Q: What surface of the target, a transporter from Burkholderia sp. WAC0059, does this minibinder cover?

A: A patch of beta strands and adjoining loops. All structures and binding effects here are computed predictions, with no experimental measurements behind them.

Q: The target sequence is: MSSAQASGNSATPTRSTGRYVDDKTISTKIDAEFLADTDLKSDGIKVRTYKGVVTLSGHATSQDQIDTAVEKAHTVDGVKAVRNRMKIARTDEGNAD

The 63-residue starting binder is: SPEERAQRAFERLFRRRARRMSPDDLFAAQLMFDRQIARYPAGSSRRRFYERLLDIAERELFA

Here is the predicted structure of the unmutated complex.
């Protein structure tokens, strides 16, 4: 039976003793994942990481792109949580508030 | 306008304060500014104000 749990949720290190993934490495891996996916238009997405919490900000073209970016960020080793701060560029919803 | 002037004054003070804030406090400030941003319509003066404060805290945290 394979674990469907990504990243060792139950064994997350409690302190930086023997750190195995730092925030800069996490951000870099996420950027690389975004760049490798040519279908994900990621050049408007900014990635920042603090103590394993990833913040995605900037502009996406659709909710589907936001969902994909969030999902990819969660796959990266060391990520504890993903905050979505991306906004959808104005599109079919033209009467935006 | 008086509100815009107050916003710029607070922004100036916050920029100085942010240099002395711990990383944990800077991150907490970002979360607080996020909540404020969500309360105001896109393009509103107050939303832009909090977005600038968020940007200050973020730049300082990752400087």

What does L54A, in the binder's third helix, do?

A: It ranks higher and becomes the working design. The starting binder has no reliable placement on the target, whereas this candidate settles with A54 just brushing the target's R85. Leucine may be too bulky to allow that approach, though there are no earlier contacts to compare.

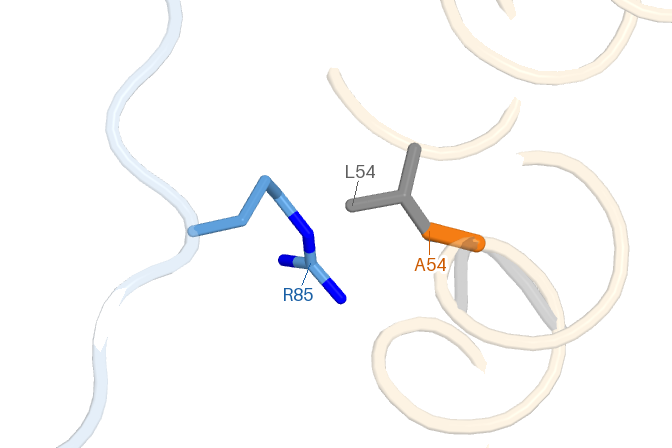
L54A beside target R85, with the old binder laid onto the new pose, the old side chain gray, the new one orange and target residues blue. Only one of the repeated predictions is pictured each time, with dashes for its possible hydrogen bonds; some don't hold up in repeat predictions, and the text doesn't count them.

Q: How about D24E with F27Y, both in helix 2?

A: The pair is a poorer predicted binder and is dropped. In the working design, D24 hydrogen bonds to the target's Y50, including through backbone, and forms a salt bridge with its K51, while F27 rests against target Y50 and V53. With a longer acid and an added hydroxyl, the binder's placement becomes uncertain. Either change could be responsible.

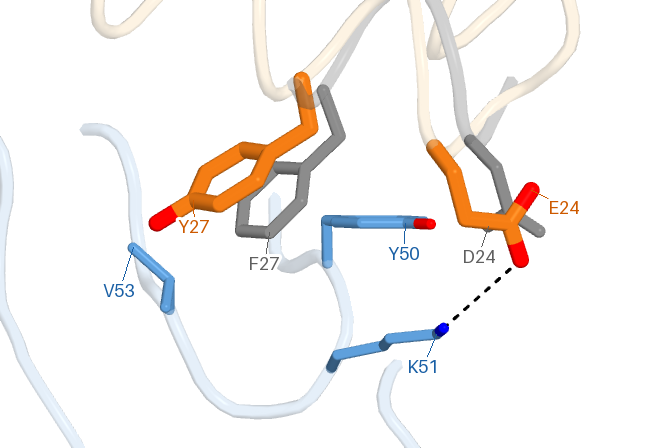
D24E and F27Y with target Y50, K51 and V53.

Q: And Q30N in helix 2 with E58G in helix 3?

A: This candidate ranks lower, so the working design stands. Q30 lies against the target's R83 and E58 hydrogen bonds to its S57, but no dependable complex emerges after the changes. The shorter residues may not reach their partners, and glycine can also loosen a helix.

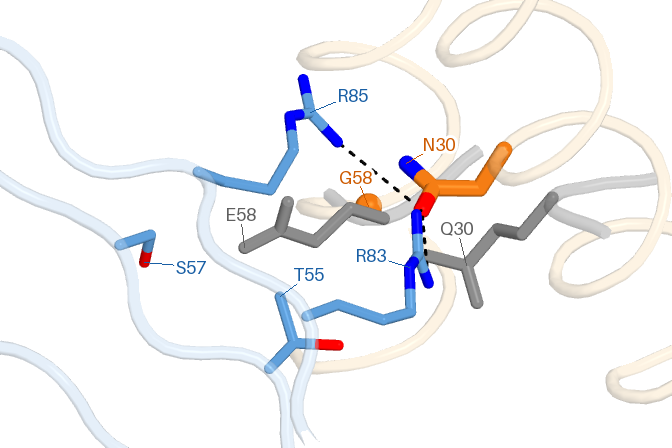
Q30N and E58G with target T55, S57, R83 and R85.

Q: What does F27L do by itself?

A: It is expected to enhance affinity and is carried forward. Leucine sits against target Y50 and V53 just as phenylalanine does, and the gain comes even though the backbone hydrogen bond between binder D24 and Y50 disappears. A smaller, branched side chain may fit this hydrophobic spot more comfortably than a rigid ring.

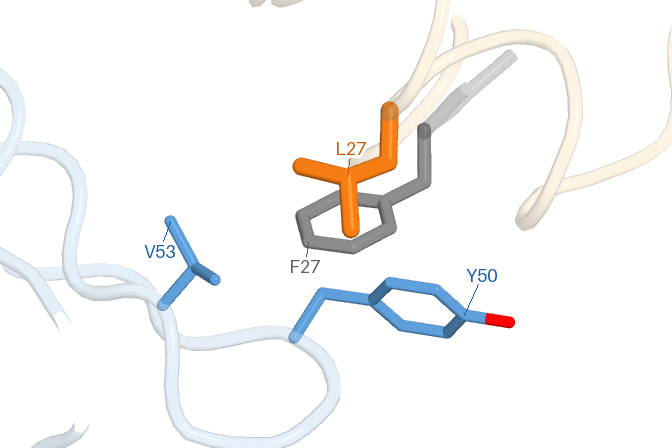
F27L with target Y50 and V53.

Q: What about Q30M together with R59A in helix 3?

A: They give a better predicted binder, and both join the working design. M30 takes over glutamine's contact with target R83, and its flexible, nonpolar side chain plausibly suits the hydrocarbon stem of arginine. Position 59 makes no lasting target contact before or after, but alanine could help the helix, so the credit is undivided.

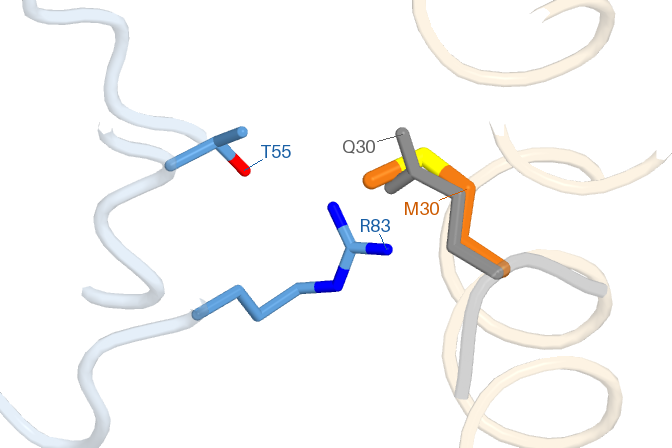
Q30M with target T55 and R83.

Q: How does F62L, near the end of helix 3, fare?

A: It ranks far lower, and phenylalanine stays. F62 lies across the target's strand residues R48, T49 and Y50, and with leucine there the binder finds no convincing position. This isolated change suggests that the broad, flat ring is needed to cover the strand, even though the same swap is favored at position 27.

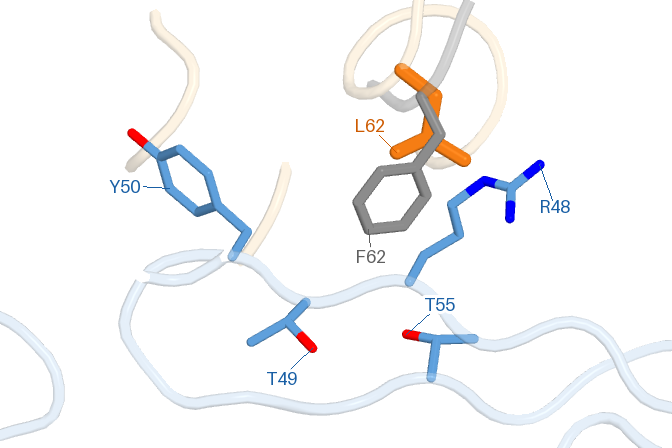
F62L with target R48, T49, Y50 and T55.

Q: What comes of Q7M, A29S and D55S, one in each helix?

A: The candidate ranks higher, and all three are kept. Positions 7 and 29 have no persistent target contact in either form. At 55, a salt bridge to the target's loop residue R85 gives way to a serine hydrogen bond, and binder E58 gains packing against R85. The small serine may let that arginine settle against E58, though the other changes could contribute.

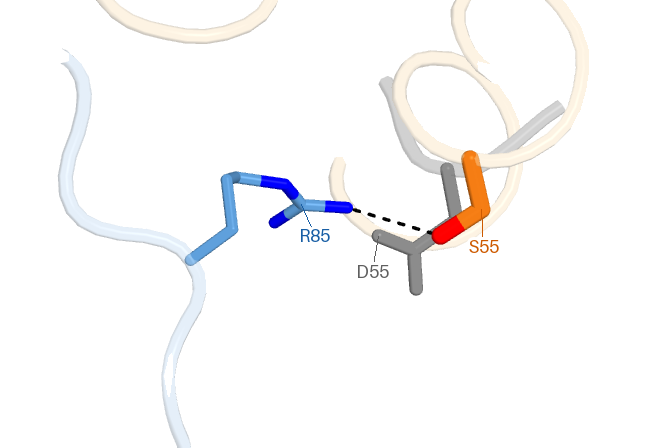
D55S with target R85.

Q: And E51R with S55E, both in helix 3?

A: These are expected to reduce affinity sharply, and neither is kept. E51 has a backbone hydrogen bond with target R85, while R51 has no stable hold on the target. E55 replaces serine's hydrogen bond with a salt bridge to R85, yet that does not rescue the candidate. A positive charge at 51 may be repelled by R85, or the longer residue at 55 may crowd it.

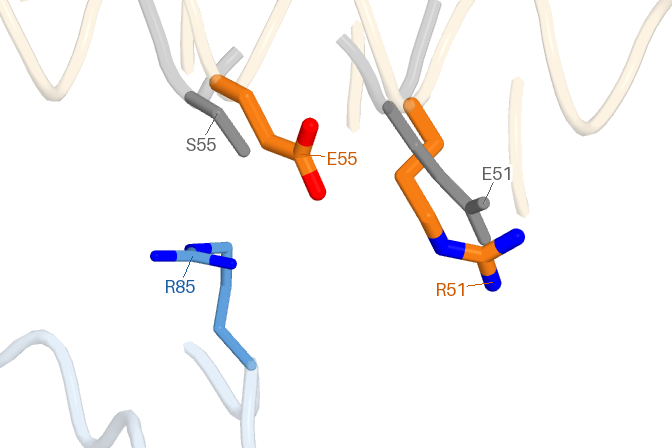
S55E and E51R with target R85.

Q: What happens with M30G, A54E and F62Y?

A: The result is a much poorer predicted binder and is set aside. In the working design, M30 leans on target R83, A54 grazes R83 and R85, and F62 covers R48 through Y50. The candidate cannot be placed with confidence. Glycine removes a packing side chain, glutamate adds bulk where room may be short, and tyrosine adds a polar group, but their effects cannot be separated.

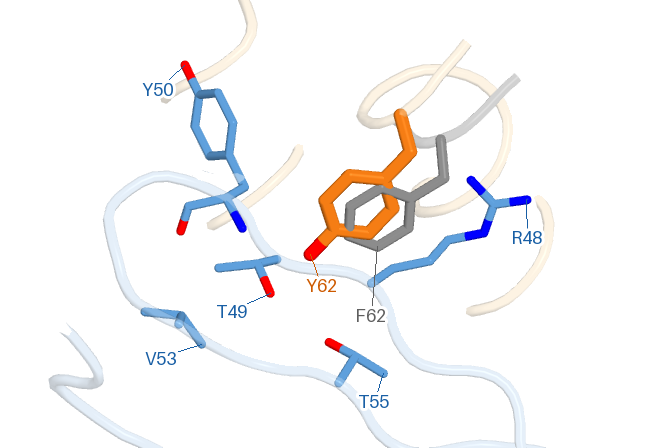
F62Y with target R48, T49, Y50, V53 and T55.

Q: How do D24E and I37L, both in helix 2, compare?

A: They rank far lower, leaving the working design unchanged. E24 retains aspartate's hydrogen bond to target Y50 and salt bridge with K51. L37 loses isoleucine's faint touch on target R85, and binder E58 no longer packs against that arginine. A small shift of the binder could be involved, but these contacts do not fully explain so large a drop.

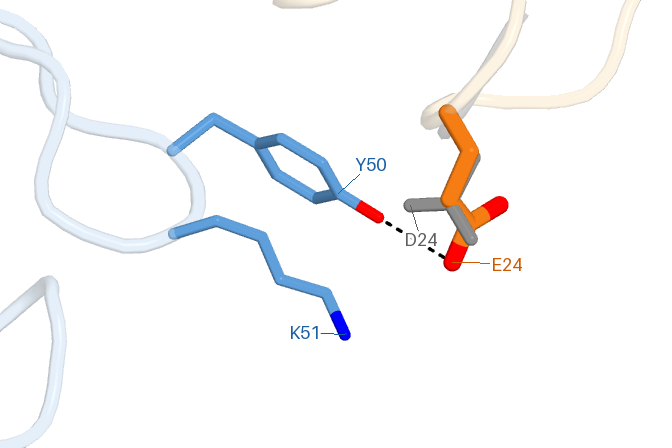
D24E with target Y50 and K51.

Q: What about L27F with E58R?

A: A large reduction in affinity is expected, so both are discarded. L27 nestles against target Y50 and V53, and E58 now forms salt bridges with target R83 and R85 while also lying against R85. The candidate has no trustworthy bound arrangement. It restores the less favored ring at 27 and puts a positive charge beside the target's arginines, which probably repel it.

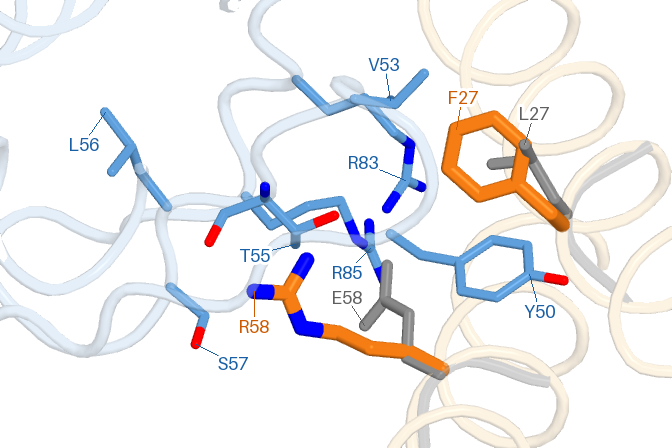
L27F and E58R laid onto the earlier design's pose, with target residues including Y50, V53, R83 and R85.

Q: And P23V with D24W, at the start of helix 2?

A: That candidate ranks far lower and is not adopted. P23 sits against target Y50, next to D24's bonds to Y50 and K51, and the binding geometry is unresolved once both are replaced. Tryptophan is bulky and cannot form the salt bridge, while losing proline may alter how the helix begins.

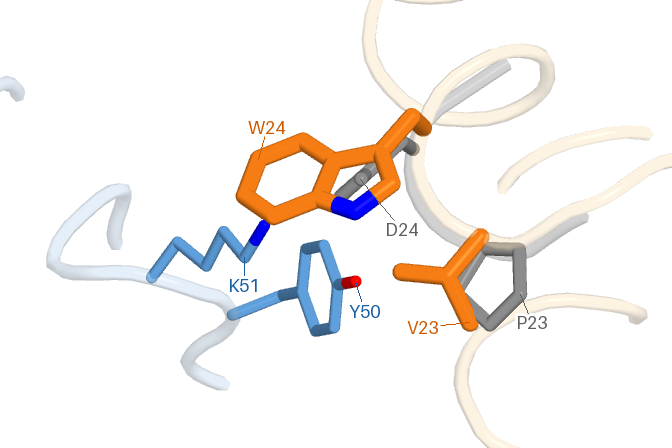
P23V and D24W laid onto the earlier design's pose, with target Y50 and K51.

Q: What do I37P, A54V and F62D do?

A: They make a far poorer predicted binder, and none is retained. I37 only skims target R85, and A54 only skims R83 and R85, whereas F62 spreads over R48, T49 and Y50. No clear docking survives the changes. Aspartate cannot supply the ring's surface, proline tends to break helices, and valine is bulkier than alanine, so each is a possible cause.

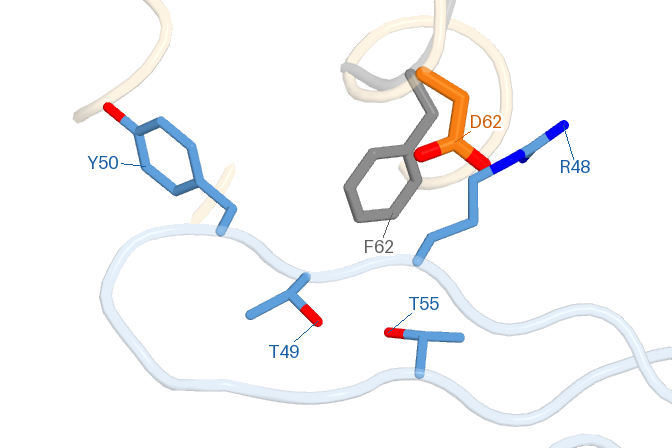
F62D laid onto the earlier design's pose, with target R48, T49, Y50 and T55.

Q: How about D24E with L31D, also in helix 2?

A: This pair is expected to reduce affinity greatly, and the working design holds. D24 engages target Y50 and K51, and L31 presses against target R83, but the candidate's position is too uncertain to assign contacts. An acid near arginine might look attractive, yet position 31 may need nonpolar packing instead. The accompanying D24E leaves that open.

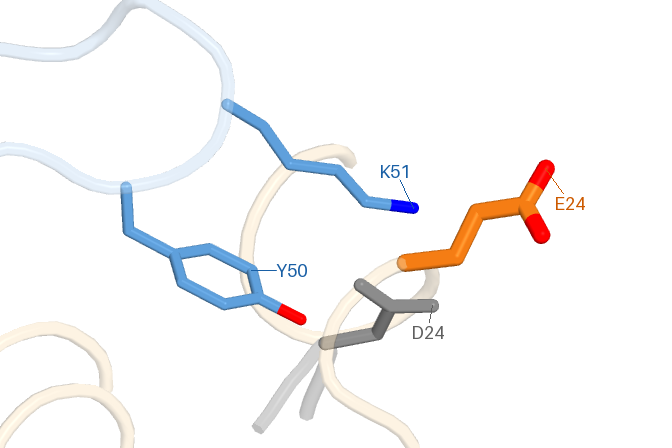
D24E with target Y50 and K51.

Q: What is the effect of F49H in helix 3?

A: It ranks about the same, and the binder keeps F49. Neither side chain makes sustained contact with the target, which fits the lack of effect.

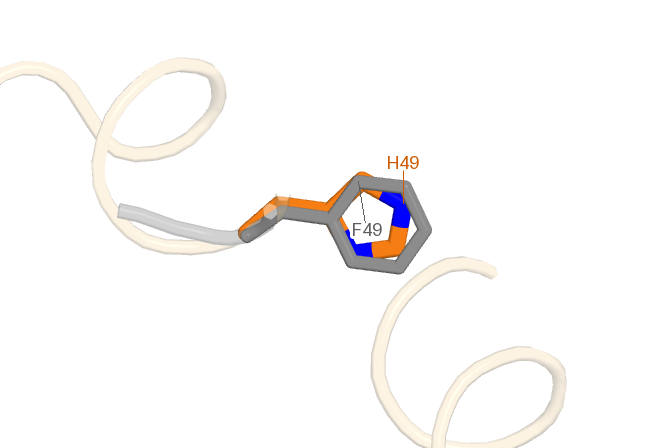
F49H, with no target residue close enough to be drawn.

Q: And D24V, E58D and F62N together?

A: They rank far lower and are left behind. The original residues meet the target at Y50 and K51, at R83 and R85, and along R48 to Y50, respectively, and the candidate yields no credible complex. Valine removes a charge, aspartate shortens an acid's reach, and asparagine gives up the aromatic surface. Any of these might account for the loss.

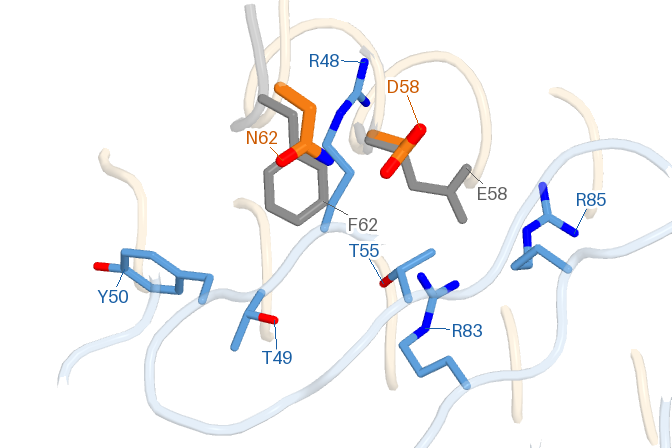
F62N and E58D laid onto the earlier design's pose, with target R48, T49, Y50, T55, R83 and R85.

Q: What about F10Y in helix 1?

A: Predicted binding is essentially unchanged, so F10 remains. Neither ring engages the target consistently, and the extra hydroxyl appears to be tolerated.

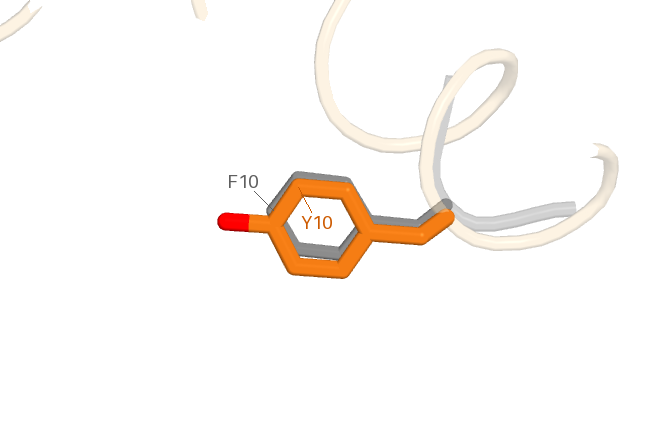
F10Y, with no target residue near enough to be drawn.

Q: Which design comes out best overall?

A: The one carrying Q7M, F27L, A29S, Q30M, L54A, D55S and R59A. It ranks far higher than the start and has a confidently predicted interface. Its sequence is: SPEERAMRAFERLFRRRARRMSPDDLLASMLMFDRQIARYPAGSSRRRFYERLASIAEAELFA

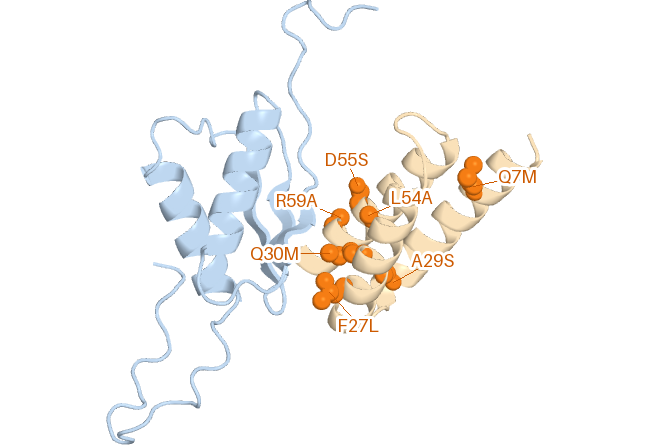
The whole final complex, with the target pale blue, the binder pale orange and side chains that differ from the start as orange spheres.

Q: So what does this target want from a binder?

A: The predictions favor nonpolar packing combined with well-placed acids, presented by helices 2 and 3. Around the target's Y50, the binder uses P23, L27, L61 and F62, with D24 bonding to Y50 and K51. Single changes support leucine over phenylalanine at 27, and phenylalanine over leucine at 62.

At the target's R83 and R85, the favored design packs M30 and L31 against R83, pairs D34 with R83, and bridges both arginines with E58. E51 and a small, polar S55 hydrogen bond to R85, and alanine is preferred to leucine at nearby 54.

The predictions disfavor positive charges at 51 or 58, bulk at 54, replacing D24 or F62, shortening 30, 31 or 58, and putting glycine or proline within the contacting helices. Most of those warnings rest on combined changes, so they are less certain for any one position.